Client: My target is a DUF3795 domain-containing protein, with this sequence: MNTELLAPCGLYCGVCGVYMTSRDNNQKLKDKLANAYGVTPEQIACKGCLSDEKFVYCQACGIRTCVMEKNYEGCHQCKDFPCKLIDDFPVPVGKKVILRSVPARKKLGTEKWVEEEENRYRCPHCSDQLFRGSRRCGSCKELVETD

My starting antibody Fv is: VH: QVQLQESGAELVRPGASVKLSCKASGYTDIDEYMNWVKQRPGQGLEWIGNIDTYTGKTNYNQKFKDKATLTVDKSSNTAYIQLSSPTSEDSAVYYCTRQLIIIVYWGQGTTLTVSA VL: DIQLTQSPALMSASPGEKVTMTCSASSSVYSIYWYQQKPRSSPKPWIYLTSFLVSGVPARFSGSGSGTSYSLTISSMEAEDAATYYCQQWNDYPGTFGGGTKLELK

Predicted structure:
Amino acid sequence: MNTELLAPCGLYCGVCGVYMTSRDNNQKLKDKLANAYGVTPEQIACKGCLSDEKFVYCQACGIRTCVMEKNYEGCHQCKDFPCKLIDDFPVPVGKKVILRSVPARKKLGTEKWVEEEENRYRCPHCSDQLFRGSRRCGSCKELVETD
Amino acid sequence: QVQLQESGAELVRPGASVKLSCKASGYTDIDEYMNWVKQRPGQGLEWIGNIDTYTGKTNYNQKFKDKATLTVDKSSNTAYIQLSSPTSEDSAVYYCTRQLIIIVYWGQGTTLTVSA
Amino acid sequence: DIQLTQSPALMSASPGEKVTMTCSASSSVYSIYWYQQKPRSSPKPWIYLTSFLVSGVPARFSGSGSGTSYSLTISSMEAEDAATYYCQQWNDYPGTFGGGTKLELK
């Protein structure tokens, strides 16, 4: 289990499109994500939320800072969840996922939670890995709905 | 490449229903919505509504719910806005936009003129 | 509906001047998008998520704010910056726009 992917906010980095695209050096998907995020393709680079190389929007994350200051592993250990930092999360689909995922990590524990997050983002038609927010499988081209 | 091609300028008489189109190219595998935005001459931008290109679900600005009908044809990647019973107040540029994760791509706009 | 009020509606600036315009929301929002529109052109994405410049936007532009109060700043006015700027929110439907700030070259 790569601990650098264990985003404290519950947005598991192993199914993040930016991480997966960077890991796989998928130039076509880099171009698509760059257009969707309003950045350059070379800015589609990330080794995980807890790594030393983070995507530009993850570099100054208030949620990660809060969790680190409290000496927690994630928001699942915070009694104030969901708090104003979660309420103010700037991407609505991300907020929706956080509100499901953090309680799931609390209930299942980290290792089972990672397994469940990876399984959740599999194409129901061909079992290929999806990234969070995808509406179509890149392999079989079928439409998908994961959140 | 994400591109939006809107239909050409329209001149209609009051009351004659009109349907504007917006064809998208540069297919993506990500969440997307097609939005419509109205801009009257010399005035600001008004969001009319959007349509989820996957489910066909619509969200309307209440101001436009009795004026505009949004549809999508997935086979041709074309979104439509139909304006019922147009009046001179409907004379405007109508933009379609393609909303991806964060950024929003804009079409060139379609000028609708409703003659007196 | 969340109303966005932009101020001023019209302003002028000479080359090199610092420019600041505001966008006030009727209730708290996650963030604000900014668009630049020149005459006879469609609006262009300019700043998203309050403070992140769209690729190709000059570094003299910046955005800031939180809650109900947001701003767009140009550190040193250039002639090509003359345009109308709109803010938009996506916190709630409808995704409302501000009324715009027209920036003219003095």

Where does it sit?

Consultant: The structures and binding outcomes here all come from computation, and none is measured. I number each chain sequentially and call antibody residues heavy or light; the rest are the target's.

Heavy CDR-H3 lies against the helix end at Asn35, Ala36 and Tyr37, and the adjoining Gly38. Heavy CDR-H1 and CDR-H2 meet a loop carrying Gly133, Arg135 and Arg136. The light chain covers Tyr57 and Asp88 to Pro90.

Client: Does binding rise after heavy p.Ile103Pro with light p.Tyr30Ser?

Consultant: Yes, it is predicted to rise, and the pair becomes the working design. In CDR-L1, light Tyr30 only rests on Asp88 to Pro90, whereas the small serine hydrogen-bonds to the backbone of Asp87 and Phe89. Heavy Pro103, lacking an amide hydrogen, gives up a backbone bond to Ala36, but adds contact with Tyr37, and heavy Ile101 gains a bond to Ala36. Either substitution could be responsible.

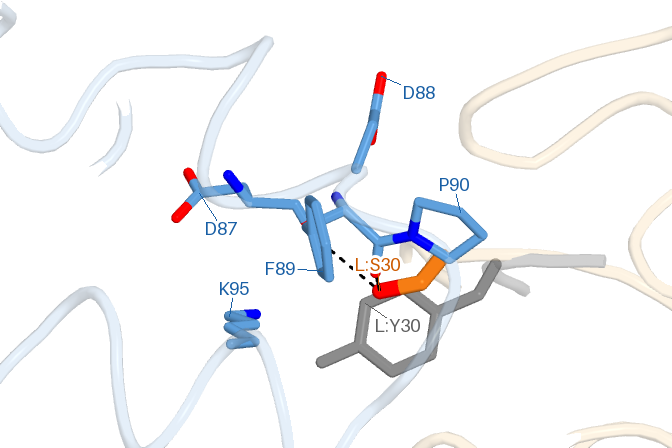
Light p.Tyr30Ser beside Asp87 to Pro90, with the old side chain gray, the new one orange and target residues blue. Here and below, any dashes link polar atoms that lie close in one sampled model; the text counts only contacts that most of the models share.

Client: Which way do heavy p.Tyr33Lys and p.Tyr54Phe shift affinity?

Consultant: Upward in the prediction, so both are kept. Heavy position 33 has no lasting target contact either way. In CDR-H2, heavy Phe54 lies against Arg135 and Leu143 as tyrosine does, suggesting the hydroxyl is dispensable. Heavy Asp29 picks up a backbone bond to Arg136, but the contacts explain little else.

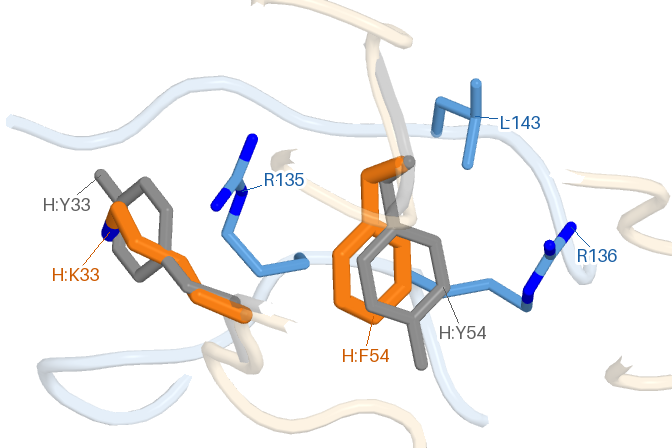
Heavy p.Tyr54Phe and p.Tyr33Lys, with Arg135, Arg136 and Leu143.

Client: Do heavy p.Pro103Met and p.Tyr105Thr give better affinity than the working design?

Consultant: No, poorer predicted affinity. Methionine restores the backbone bond to Ala36, but loses contact with Tyr37 and Gly38, and heavy Ile101 loses its Ala36 bond. Threonine, probably too short, drops the bond from heavy Tyr105 to the Asn35 backbone. Neither is kept.

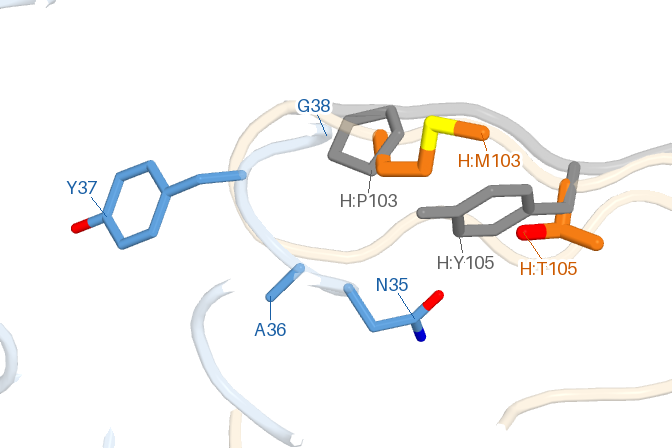
Heavy p.Pro103Met and p.Tyr105Thr near Asn35 to Gly38.

Client: Do heavy p.Phe54Ile and light p.Phe52Tyr make it stickier?

Consultant: No, the model has it less sticky, so both are dropped. Isoleucine still touches Arg135 and Leu143, and light position 52 still meets Tyr57. However, two backbone bonds vanish: heavy Asp29 to Arg136 and heavy Asp31 to Gly133. The grip on that loop may be loosening.

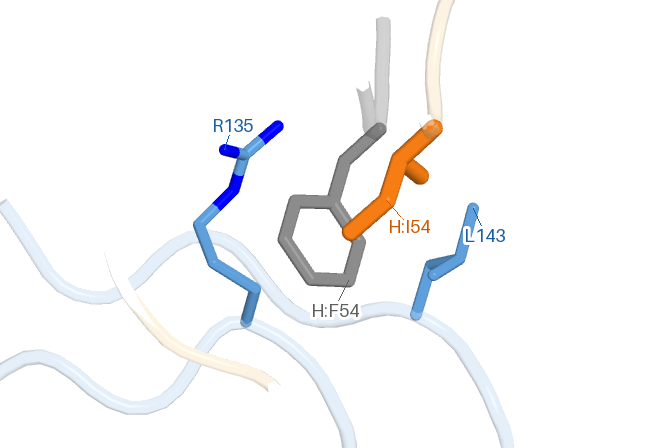
Heavy p.Phe54Ile beside Arg135 and Leu143.

Client: Does binding rise with heavy p.Asp52Ser and p.Leu100Phe?

Consultant: No, predicted binding falls sharply, and neither stays. Neutral serine forfeits the salt bridge from heavy Asp52 to Arg135, while the larger heavy Phe100 finds no partner beyond Ala36. The same two backbone bonds go, as does the bond from light Ser30 to Asp87. The lost charge pairing is a plausible cause, though it is not isolated.

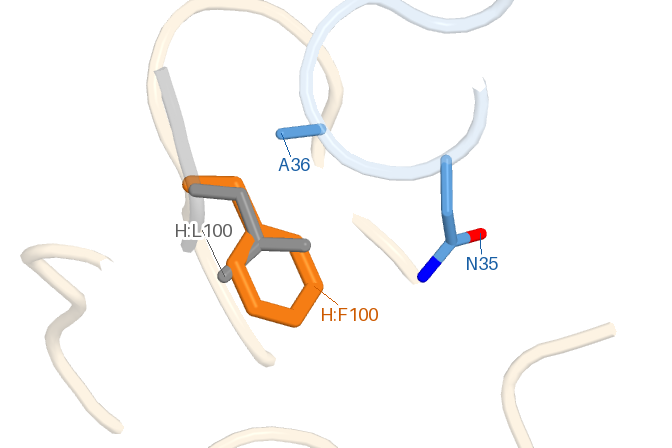
Heavy p.Leu100Phe beside Asn35 and Ala36.

Client: Where do heavy p.Tyr105Arg and light p.Leu49Phe take affinity?

Consultant: Steeply downward, as computed, so the working design stands. Arginine makes no stable contact where tyrosine bonds to the Asn35 backbone. In CDR-L2, light Phe49 touches Tyr57 and Pro90 like leucine. Light Tyr48 gains a hydrogen bond to Tyr57, but light Ser30 loses its bond to Phe89. Both replacements of heavy Tyr105 so far accompany a decline, hinting that its reach matters.

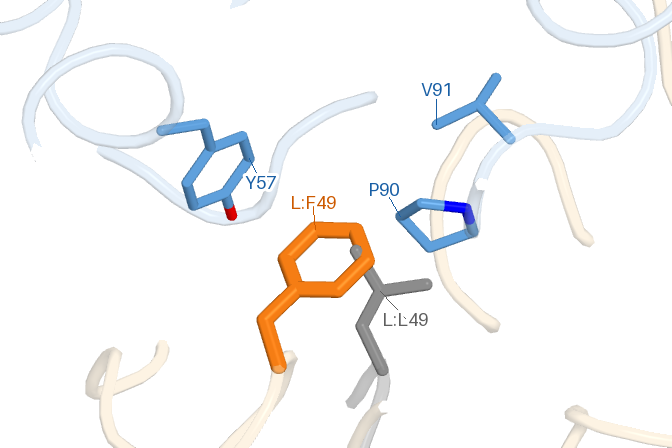
Light p.Leu49Phe with Tyr57, Pro90 and Val91.

Client: Is affinity better with heavy p.Phe54Lys and light p.Ser31Asp?

Consultant: No, it is expected to be much poorer, and both are discarded. Lysine leaves Leu143 and only grazes Arg135, whose positive charge may repel it. Light Asp31 nearly loses the serine's contact with nonpolar Pro90. Bonds to Arg136, Gly133 and Asp87 also disappear.

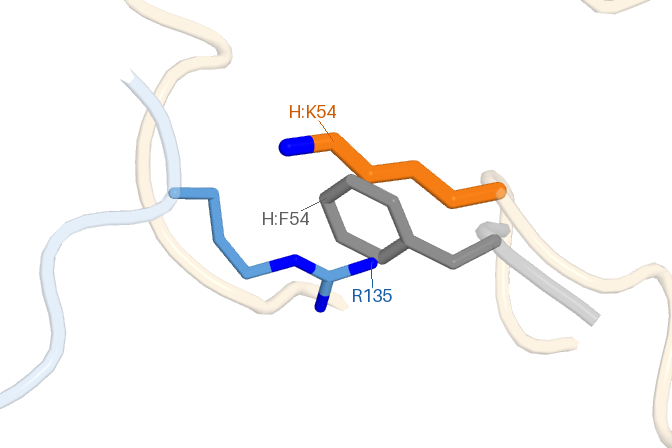
Heavy p.Phe54Lys near Arg135, with the old binder overlaid on the new pose.

Client: Is it stickier with heavy p.Asp29Gly and p.Ile101Val?

Consultant: No, less sticky in the prediction, so neither is kept. In CDR-H1, glycine retains the backbone bond to Arg135 but loses everything aspartate has with Arg136, including a salt bridge. Valine preserves the contacts with Ala36 and Tyr37, making the missing aspartate the likelier explanation.

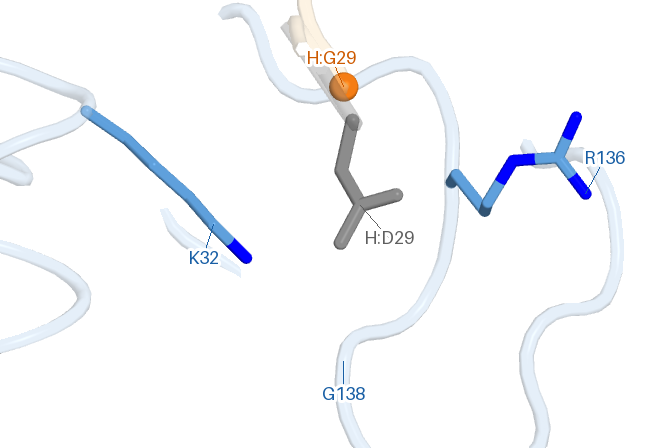
Heavy p.Asp29Gly with Lys32, Arg136 and Gly138.

Client: Does binding rise after heavy p.Asp31Pro and p.Phe54Leu?

Consultant: No, modelled binding falls a long way, and both are dropped. Proline still touches Arg135, but with neither charge nor amide hydrogen, it loses the salt bridge there and the backbone bond to Gly133. Heavy Asp29 also loses its backbone bond to Arg136. Leucine keeps Arg135 and Leu143, so I suspect the proline more.

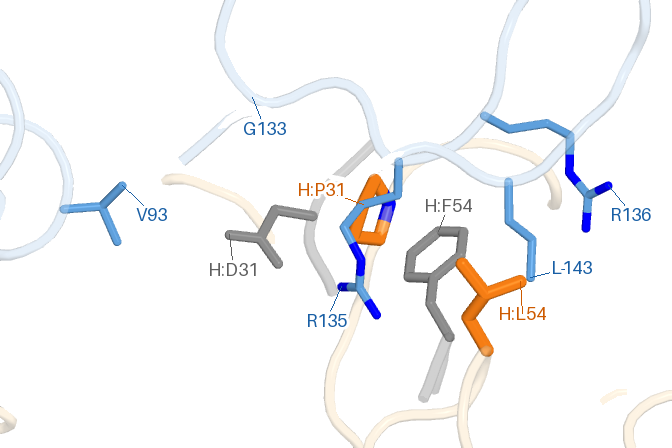
Heavy p.Asp31Pro and p.Phe54Leu with Gly133, Arg135, Arg136 and Leu143.

Client: How do heavy p.Tyr27Phe and light p.Leu49Tyr shift affinity?

Consultant: In neither direction; predicted affinity is about unchanged, and the working design stays. Without the hydroxyl, heavy position 27 loses its hydrogen bond to Arg136. Light Tyr49 keeps Pro90 and trades Tyr57 for Val91, so a ring can evidently fit there. Heavy Tyr105 loses its Asn35 bond as heavy Leu100 gains contact with that residue, so that bond alone seems not to be decisive.

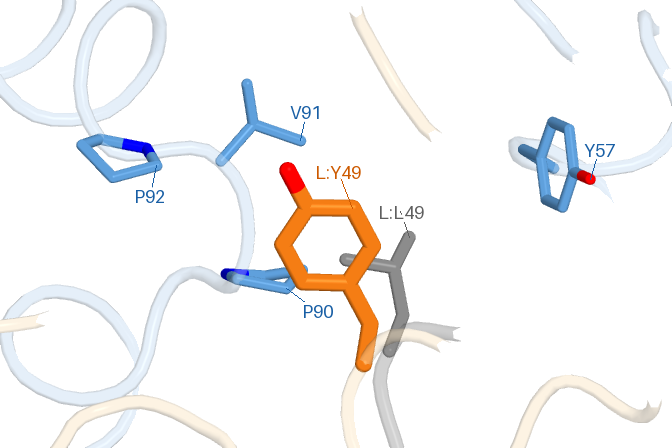
Light p.Leu49Tyr with Tyr57, Pro90, Val91 and Pro92.

Client: Do heavy p.Ile30Trp and p.Pro103Met give better affinity?

Consultant: No, about equal computed affinity, so neither is adopted. Tryptophan keeps the isoleucine's nonpolar partners, Leu33, Ala36 and Phe131, and extends to Leu29 and Lys32. Methionine again bonds to the Ala36 backbone, while leaving Tyr37. Light Tyr48 gains bonds to the Tyr37 and Gly38 backbone, but heavy Asp31 loses its Gly133 bond and heavy Ile101 its Ala36 bond. Gains and losses may cancel.

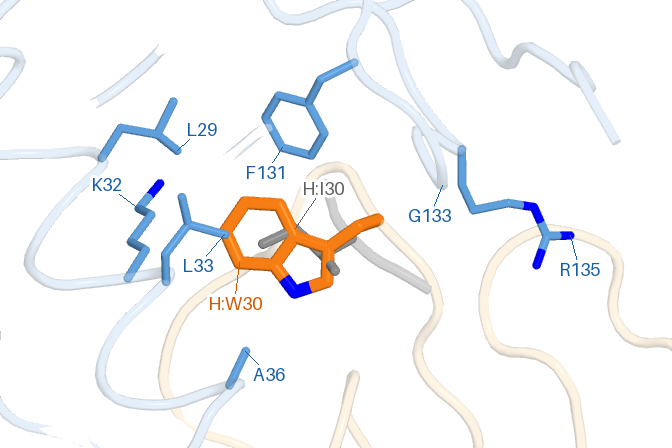
Heavy p.Ile30Trp among Leu29, Lys32, Leu33, Ala36 and Phe131.

Client: Do heavy p.Phe54Leu and p.Thr55Asp make it stickier?

Consultant: No, it is predicted to be about equally sticky, and neither is carried forward. Aspartate forms a salt bridge with Arg135, which threonine only brushes. Leucine holds Arg135 but leaves Leu143, and the backbone bonds to Arg136 and Gly133 go. The new charge pair may offset those losses. This also supports suspecting heavy Pro31 in the earlier leucine step.

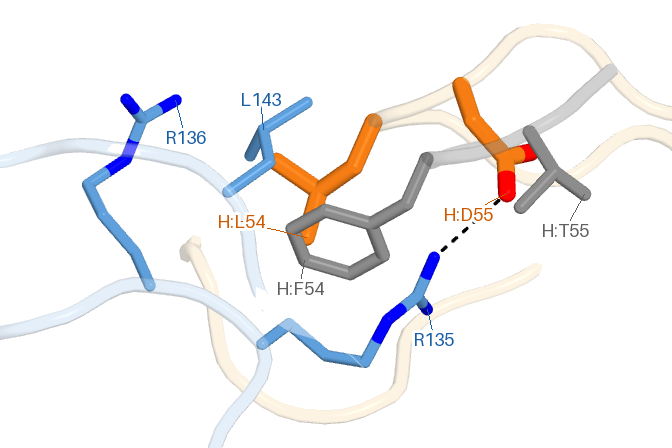
Heavy p.Phe54Leu and p.Thr55Asp with Arg135, Arg136 and Leu143.

Client: Does binding rise after heavy p.Asp29Gly and p.Leu100His?

Consultant: No, predicted binding falls heavily, and both are set aside. The model cannot place this antibody reliably, so its contacts are unknown. Glycine removes the acid that pairs with Arg136, and histidine puts a polar ring where leucine meets Ala36. The earlier glycine step falls less, so histidine may add harm, but that is uncertain.

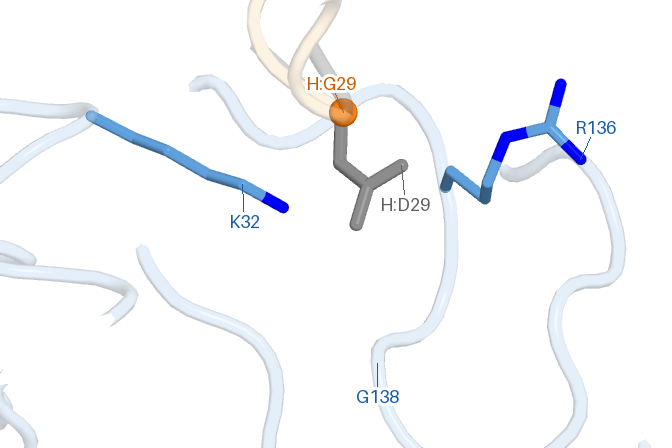
Heavy p.Asp29Gly with Lys32, Arg136 and Gly138.

Client: Which way do heavy p.Thr28Ser and p.Pro103Ala move affinity?

Consultant: Upward, by prediction, and both enter the working design. Heavy position 28 makes no persistent target contact before or after. Alanine gives up the proline's packing on Ala36 to Gly38 but restores the backbone bond to Ala36. Unlike with methionine, heavy Ile101 keeps its own bond too, and heavy Tyr105 gains packing on Asn35. A small side chain may let both backbone bonds coexist, though a contribution from the serine is possible.

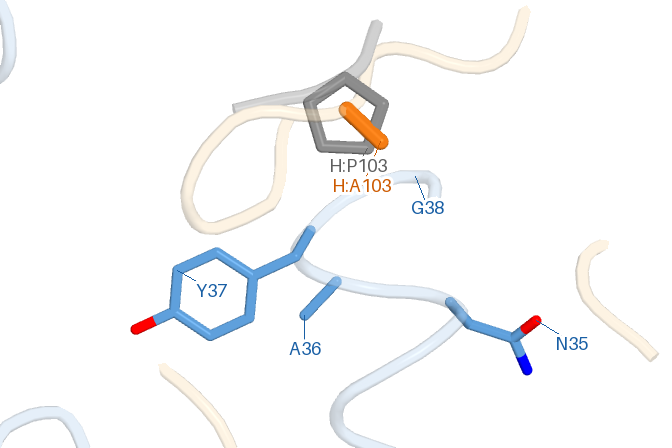
Heavy p.Pro103Ala beside Asn35 to Gly38.

Client: Which design is best overall?

Consultant: That one, with predicted binding far better than the start and a confidently modelled interface. Relative to the start, it carries heavy p.Thr28Ser, p.Tyr33Lys, p.Tyr54Phe and p.Ile103Ala, plus light p.Tyr30Ser.

Its sequence is: VH: QVQLQESGAELVRPGASVKLSCKASGYSDIDEKMNWVKQRPGQGLEWIGNIDTFTGKTNYNQKFKDKATLTVDKSSNTAYIQLSSPTSEDSAVYYCTRQLIIAVYWGQGTTLTVSA VL: DIQLTQSPALMSASPGEKVTMTCSASSSVSSIYWYQQKPRSSPKPWIYLTSFLVSGVPARFSGSGSGTSYSLTISSMEAEDAATYYCQQWNDYPGTFGGGTKLELK

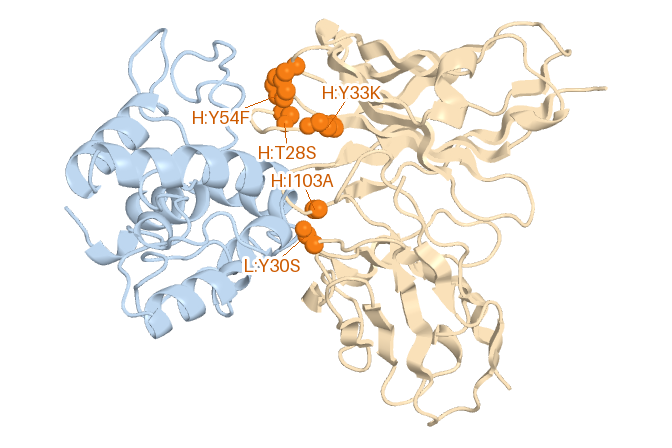
The whole final complex, with the target pale blue, the binder pale orange and side chains that differ from the start as orange spheres.

Client: So what does this target want from a binder?

Consultant: The predictions favor acids facing its basic residues: heavy Asp29 for Lys32 and Arg136, and heavy Asp31 and Asp52 for Arg135. Beside them, they favor phenylalanine at heavy 54 and a nonpolar side chain at heavy 30 against Leu33 and Phe131.

At the helix end, they favor backbone bonds from heavy 101 to 103 onto Ala36, with aliphatic residues at heavy 100 to 102, a small one at 103, and heavy Tyr105 reaching Asn35. On the light chain, they favor Ser30 for the Asp87 and Phe89 backbone, with nonpolar Leu49 and Phe52 over Tyr57.

They disfavor removing those acids, replacing heavy Leu100 or Tyr105, and placing lysine beside Arg135 or aspartate beside Pro90. Larger side chains at heavy 30 and light 49 bring no predicted gain. Every step pairs two substitutions, so each single-position preference remains an inference.